How does an antibody grip a surface that is both greasy and charged? The site on this target, an OB domain-containing protein from Archaea, is mostly beta strand, with aromatic rings and valines lying among arginines. Covering nonpolar surface is generally favorable, but burying a charge or a backbone polar group without a partner is costly.

The target: MRQSKSTHRAKKTQAYRQKVSELVADSPVHRIELVLLRVYPRRMVYSDQYVGPVAAACGRDETGIVGVVLWNEQIEKVKVGDVLRIESGWCRSRNGELVVSTGKNGTMQILHR

The starting antibody Fv: VH: QVQLVQSGAEVKKPGSSVKVSCKASGGSISSNLISWVRQAPGQGLEWMGWILPKRGITNYAQKFQGRVIITADESSNTAYMELNSLKSEDTAVYYCAKSALDEGIFGIVKEDVGMDIWGQGTMVTVSS VL: DIVLTQTPLSLPVSLGDQASISCRSSQSMLDSILDSYFHWYLQKPGQSPKLLIYKVSNRASGVPDRFSGSGSGTDFTLKISRVEAEDLGVYFCSQDDTNYRSTFGAGTKLELK

Folding the sequences together gives this model.
Amino acid sequence: MRQSKSTHRAKKTQAYRQKVSELVADSPVHRIELVLLRVYPRRMVYSDQYVGPVAAACGRDETGIVGVVLWNEQIEKVKVGDVLRIESGWCRSRNGELVVSTGKNGTMQILHR
Amino acid sequence: QVQLVQSGAEVKKPGSSVKVSCKASGGSISSNLISWVRQAPGQGLEWMGWILPKRGITNYAQKFQGRVIITADESSNTAYMELNSLKSEDTAVYYCAKSALDEGIFGIVKEDVGMDIWGQGTMVTVSS
Amino acid sequence: DIVLTQTPLSLPVSLGDQASISCRSSQSMLDSILDSYFHWYLQKPGQSPKLLIYKVSNRASGVPDRFSGSGSGTDFTLKISRVEAEDLGVYFCSQDDTNYRSTFGAGTKLELK
């Protein structure tokens, strides 16, 4: 029971995903899974930290809707309706709305199309 | 507070070139878009192009492509605009302007939004 | 290329009047909830332009709250709730494309009756 619960907790922690309702601004996002609802037209960014295309998007889970930022090649990989997983990402607040992205060190993968 | 001071007025003949300087003080311009905007007498504003000094990336208005060269020297904190093959219709006041930085829609990088600091302008007169 | 159409081109006022200036873009830069890179500038006689409003509705530093901007899509408006003598001059709207290439309206001269 304890070993089984510890193993379940370890496996559940590794497989645990945050819900949109649990997101906190200016905090890491360890794992979130979202259905991509919309991808907006890309815009170029010209900064000393990044030069390249960026696109805003909307994603949802059963608890809510959140903004998603797609960088560079991520934009071309996704389609509306995809289930995306973002790991080691970041959550920020902009104009009172939450946004998640991979940031510089996170990953994104398409789970389902 | 950043201030932009431009080189003095110039009188030029058609077919010649002009190079206007824009020296910044009170802060670096390396991480901002620096734009050049001109205003012919009694007319509105016309954007010519920008440079991102730190990356050396430029973008020019199509009307000026091939005639304008925008450069920057980070060590002197100075941007330059050179306009070649001058015509009488190039008679104008030439402004440099620094873009403001704001938190971008994406929340991770700052983005240039508007031109918040302007130089005093440089009158360039082209007459035969 | 974006074309910005300002109306009116001349706006005679008395001090204390409310003033309203319109700017219409030939294109919507965004078909989405993304920010419009739409700005307002004031050029007082003999001076360089000064940023008043950036990104539709944000007042630049030191701009009094009697100035307000609004709009979306292709239609944008600058309002001055009570015109003061220092507000006289030429107002320009501006819009940046996705590569920060700027376009200016022709200007609206705010002048005393």

Numbering runs sequentially along each chain, not by an antibody scheme. All structures and outcomes here come from a model, so they are plausible but untested predictions. Each mutant is made from, and compared with, the best design so far, the incumbent. The first incumbent has no reliable pose on the target, and so no contacts we can trust.

## Light Y37K and N99F

What happens when light Y37K trades a ring for a charge in CDR-L1, while light N99F adds a ring to CDR-L3? The mutant scores level with the incumbent. Its pose remains uncertain, and neither mutation is kept.

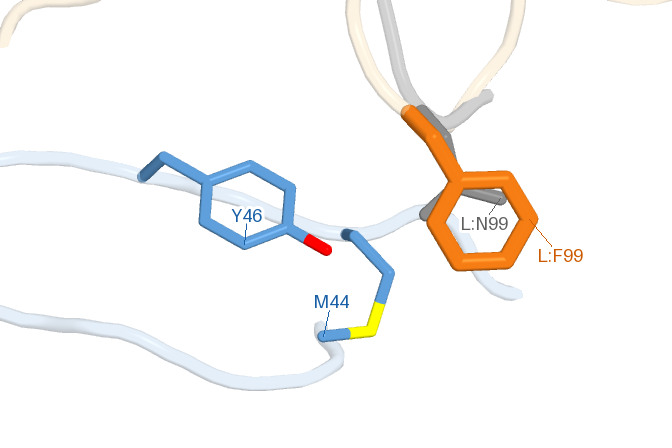
Light N99F with target M44 and Y46; in close-ups, the old side chain is gray, the new one orange and target residues blue. Only one of the repeated predictions is pictured each time, with dashes for its possible hydrogen bonds; some don't hold up in repeat predictions, and the text doesn't count them.

## Light S32I

Does light S32I, replacing a small polar side chain in CDR-L1 with a branched hydrophobic one, make a difference? Hardly any. The antibody still has no settled position, and serine stays.

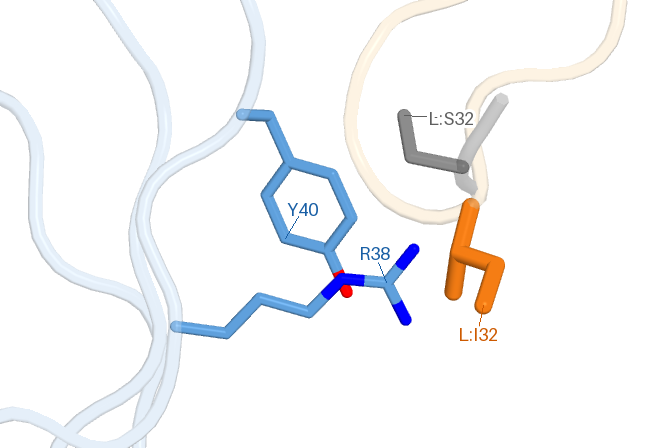
Light S32I with target R38 and Y40, the old binder overlaid on the new pose.

## Heavy S31R and G107R

How do two arginines fare, heavy S31R in CDR-H1 and heavy G107R in CDR-H3? This mutant scores below the incumbent. An arginine-rich site may repel the added charge, but without a pose that is a guess.

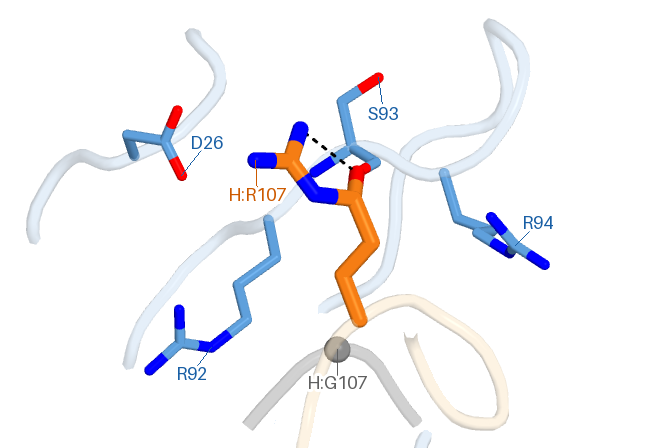
Heavy G107R with target D26, R92, S93 and R94.

## Heavy G107A

What about adding only a methyl group there, with heavy G107A? The score is essentially unchanged. Alanine restricts the backbone more than glycine, yet no dependable pose emerges, and it is dropped.

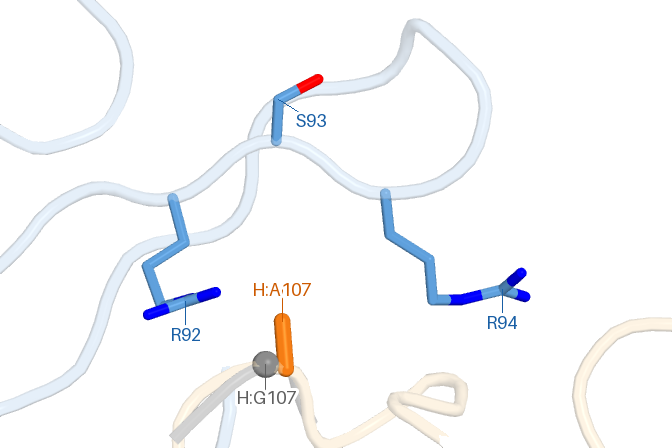
Heavy G107A with target R92, S93 and R94.

## Heavy S31T and light T98I

Does extra nonpolar surface matter, from heavy S31T in CDR-H1 and light T98I in CDR-L3? The pair ties with the incumbent. Docking stays unresolved, and both are set aside.

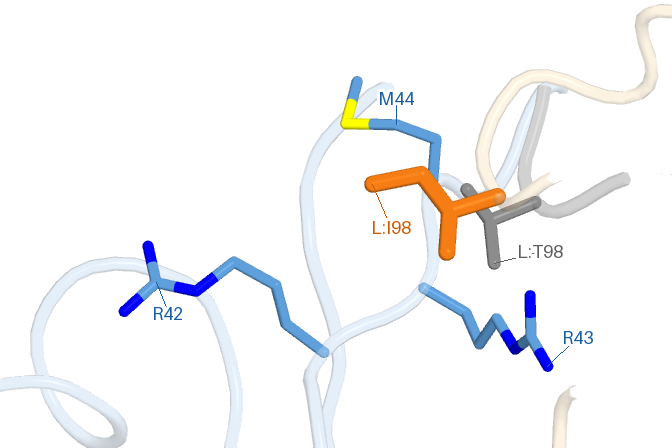
Light T98I with target R42, R43 and M44.

## Heavy I108P and light T98E

What if heavy I108P constrains CDR-H3 while light T98E puts an acid in CDR-L3? The mutant scores about the same and is not adopted. Glutamate could pair with arginine, but there is no credible pose to show it.

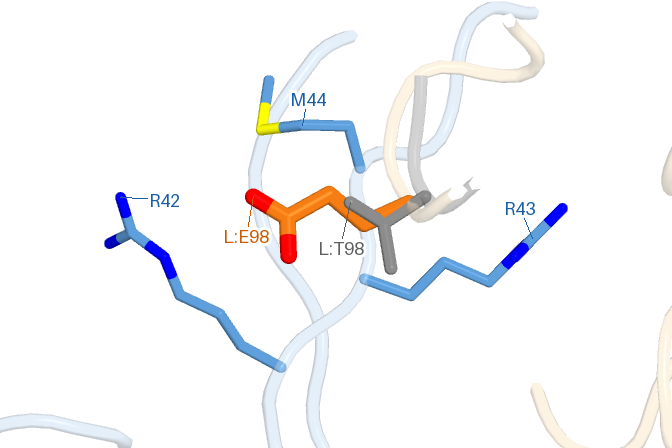
Light T98E with target R42, R43 and M44.

## Heavy R55N and light K55Y

What comes of removing a positive charge from each CDR2, through heavy R55N and light K55Y? The result scores below the incumbent. No trustworthy contacts explain why, though simply shedding positive charge evidently isn't enough.

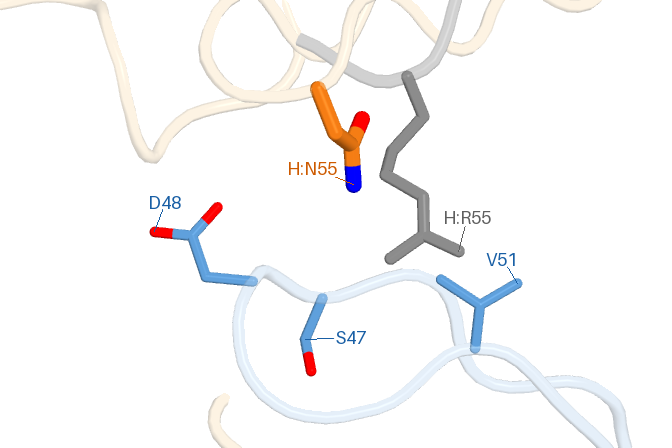
Heavy R55N with target S47, D48 and V51.

## Light I33E and D96E

How does the design take light I33E, a new acid in CDR-L1, with light D96E, a longer acid in CDR-L3? There is no real change. The pose is still undefined, and the starting design remains the incumbent.

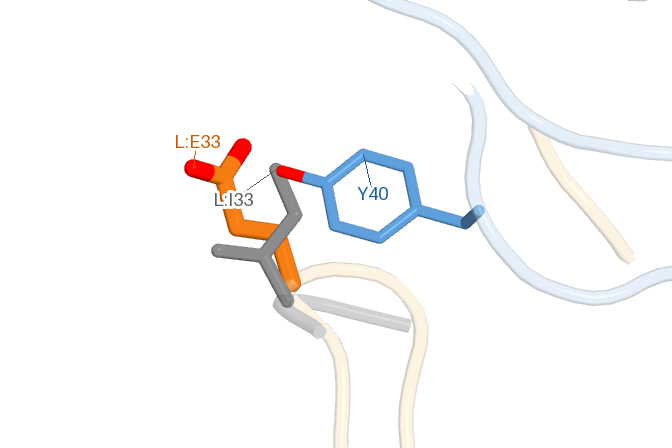
Light I33E with target Y40.

## Light Y100Q

What does light Y100Q do, exchanging a CDR-L3 ring for a flexible amide? It scores far above the incumbent and takes its place.

The antibody now docks in a defined way. Light Q100 lies against target Y46 and hydrogen-bonds to its backbone. Glutamine can both donate and accept hydrogen bonds, and it probably reaches this strand in a way the bulkier tyrosine cannot.

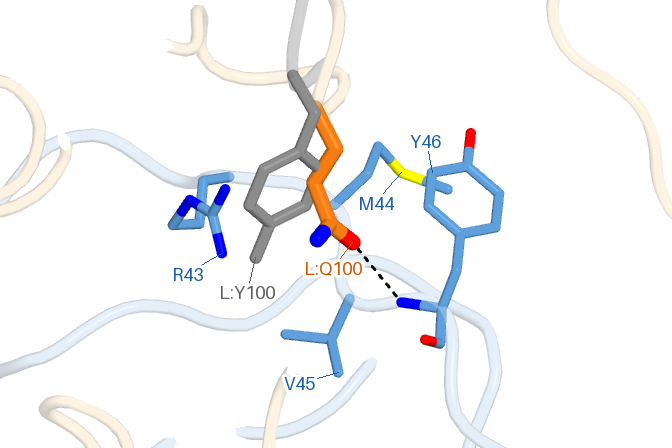
Light Y100Q with target R43, M44, V45 and Y46.

## Heavy F106Y

Heavy F106 in CDR-H3 rests on target R43, V45, V54, A55, A56 and V69, so what does the hydroxyl of heavy F106Y change? In score, very little. Tyrosine keeps most of that packing but loses target V45. Elsewhere, heavy D102 gains a salt bridge to target R94, and light D31 leaves target P41. These shifts may cancel, and phenylalanine stays.

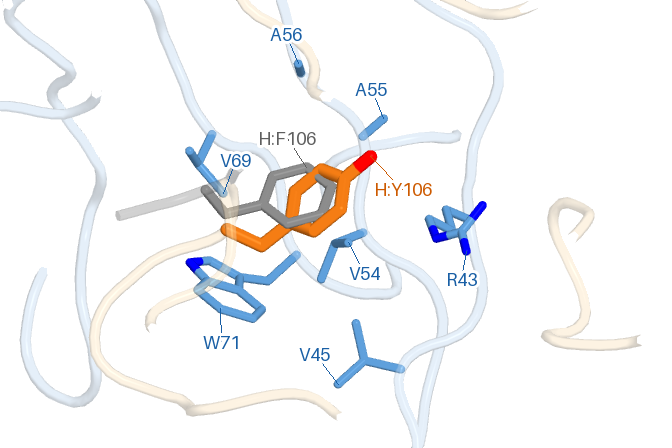
Heavy F106Y with target R43, V45, V54, A55, A56 and V69.

## Light D31R and Q100F

Light D31 in CDR-L1 touches target P41, and light Q100 holds target Y46. What follows from light D31R with Q100F? The mutant scores far below the incumbent, and the defined pose disappears.

Phenylalanine cannot make glutamine's side-chain hydrogen bond, and its result echoes the original tyrosine's. But the new arginine could also be repelled by target R42 and R43, so the blame cannot be divided.

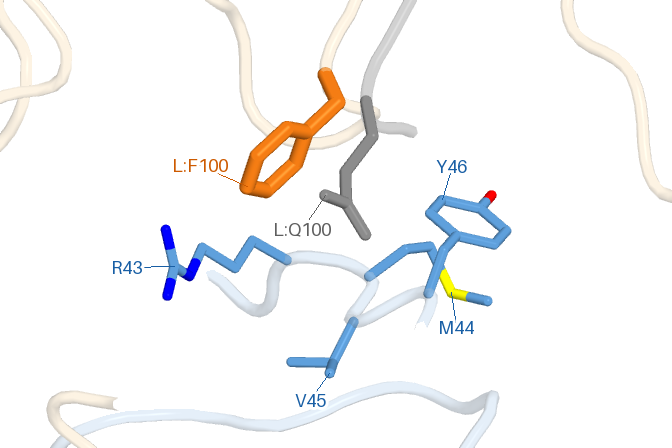
Light Q100F with target R43, M44, V45 and Y46.

## Heavy G107D

The backbone of heavy G107 hydrogen-bonds to target R92; how does heavy G107D compare? It comes out even and is not kept. The aspartate leans on target W90 instead of pairing with R92, and the backbone bond goes. Neighboring CDR-H3 residues trade contacts, suggesting a loop that rearranges without net gain.

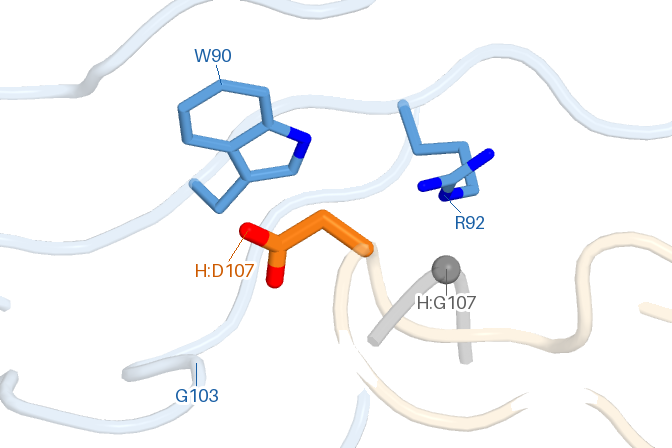
Heavy G107D with target W90, R92 and G103, the old binder overlaid on the new pose.

## Heavy I108A and K110L

In CDR-H3, heavy I108 sits against target W71 and R92, while heavy K110 grazes target S47. What do heavy I108A and K110L bring? The score holds roughly steady, so the incumbent stands.

Alanine gives up that packing and only brushes target Q49, to which the leucine's backbone hydrogen-bonds. Heavy I105 picks up target V69 and R94, perhaps compensating.

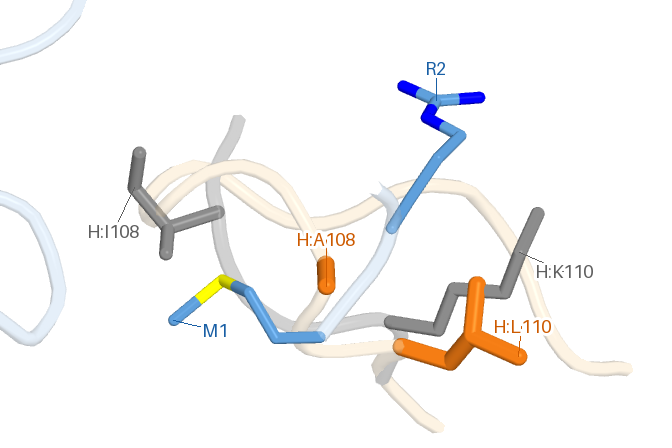
Heavy I108A and K110L with target M1 and R2, the old binder overlaid on the new pose.

## Heavy G104N and light D31Y

Heavy G104 in CDR-H3 bonds to target R94 through its backbone, and light D31 meets target P41. Do heavy G104N and light D31Y shift the balance? Not appreciably, and neither is retained. Asparagine preserves the backbone bond, which needs no particular side chain. Tyrosine only skims target Y40, P41 and R43, probably burying too little to matter.

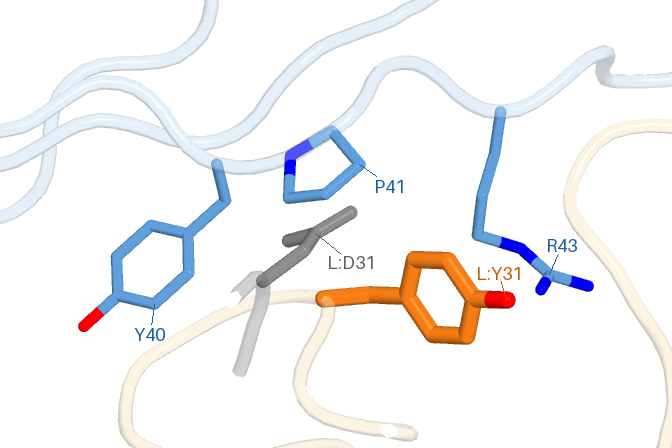
Light D31Y with target Y40, P41 and R43, the old binder overlaid on the new pose.

## Heavy L52F and R55K

In CDR-H2, heavy L52 contacts target Y46 and S47. Heavy R55 hydrogen-bonds to the backbone of target S47 and D48 and lies against D48 and V51. Where do heavy L52F and R55K land? Together they score above the incumbent, and both are carried forward.

Phenylalanine keeps leucine's contacts and extends to target V51, while lysine loses arginine's hydrogen bonds and just grazes V51. Elsewhere, heavy L33 meets target Y46, light I33 meets target Y40, and light N99 hydrogen-bonds to target R42, though heavy I57 leaves V51. Broader packing plausibly outweighs the lost bonds, but neither mutation is tested alone.

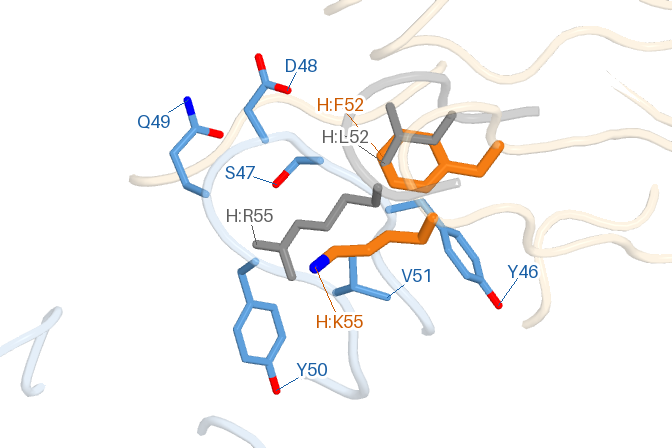
Heavy L52F and R55K with target Y46, S47, D48 and V51.

## Heavy I108F and light S32N

Heavy I108 still sits against target W71 and R92, and light S32 is in faint contact with target Y40. What is the effect of heavy I108F with light S32N? This mutant scores above the incumbent and replaces it.

The ring spreads across target V69, W71, W90, R92, V99, V100 and S101, while the asparagine makes no consistent contact. A broad aromatic face suits this patch of valines and tryptophans, making phenylalanine the likelier cause, although an indirect contribution from asparagine remains possible.

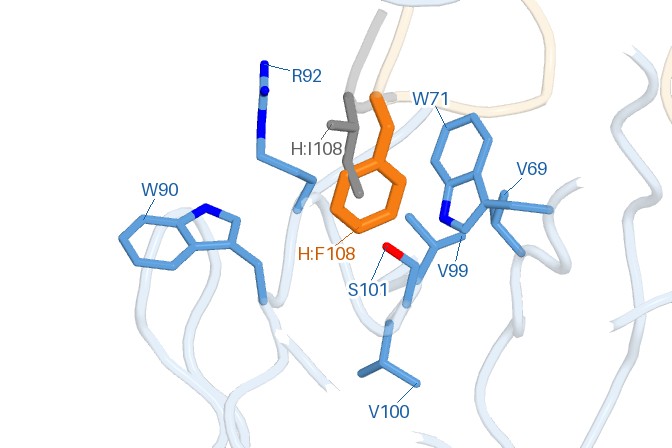
Heavy I108F with target V69, W71, W90, R92, V99, V100 and S101.

## What this target asks for

The best design carries heavy L52F, R55K and I108F with light S32N and Y100Q. It scores far above the start, and its modelled interface is confident.

Its sequence: VH: QVQLVQSGAEVKKPGSSVKVSCKASGGSISSNLISWVRQAPGQGLEWMGWIFPKKGITNYAQKFQGRVIITADESSNTAYMELNSLKSEDTAVYYCAKSALDEGIFGFVKEDVGMDIWGQGTMVTVSS VL: DIVLTQTPLSLPVSLGDQASISCRSSQSMLDNILDSYFHWYLQKPGQSPKLLIYKVSNRASGVPDRFSGSGSGTDFTLKISRVEAEDLGVYFCSQDDTNQRSTFGAGTKLELK

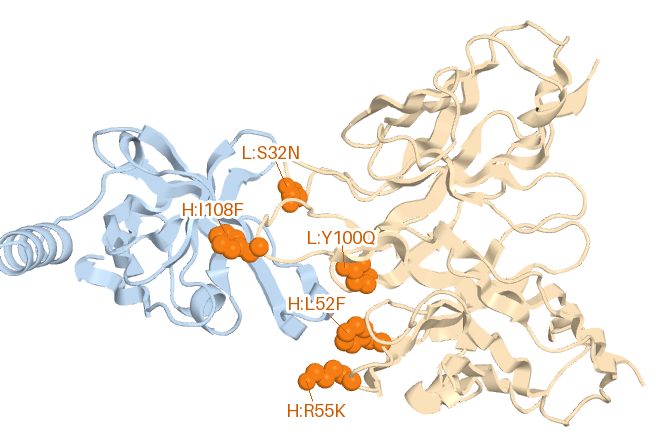
The whole final complex, target pale blue and binder pale orange, with side chains that differ from the start as orange spheres.

The predictions most clearly favor glutamine at light 100. In the final model it still lies on target Y46, but its hydrogen bond goes to the backbone of target M44. Light T98 also pairs with that backbone, and the backbone of light D97 bonds to target R43.

They also favor large nonpolar side chains on two patches. Heavy L33, W50, F52 and I57 gather around target Y46. In CDR-H3, heavy F108 covers the area around target W71 and W90, flanked by heavy F106 on target A56 and V69 and heavy V109 on target V45 and W71.

Charges fit where they have partners: heavy K54 with target D48, and light D35 with target R94. Light K55, also close to target R94, remains a possible source of repulsion.

The predictions argue against an aromatic ring at light 100 and, more tentatively, against extra arginines, which appear only in double mutants that score lower. Added acids bring no evident gain. The favored binder has a slender polar side chain for the target's exposed backbone and broad rings for its hydrophobic patches.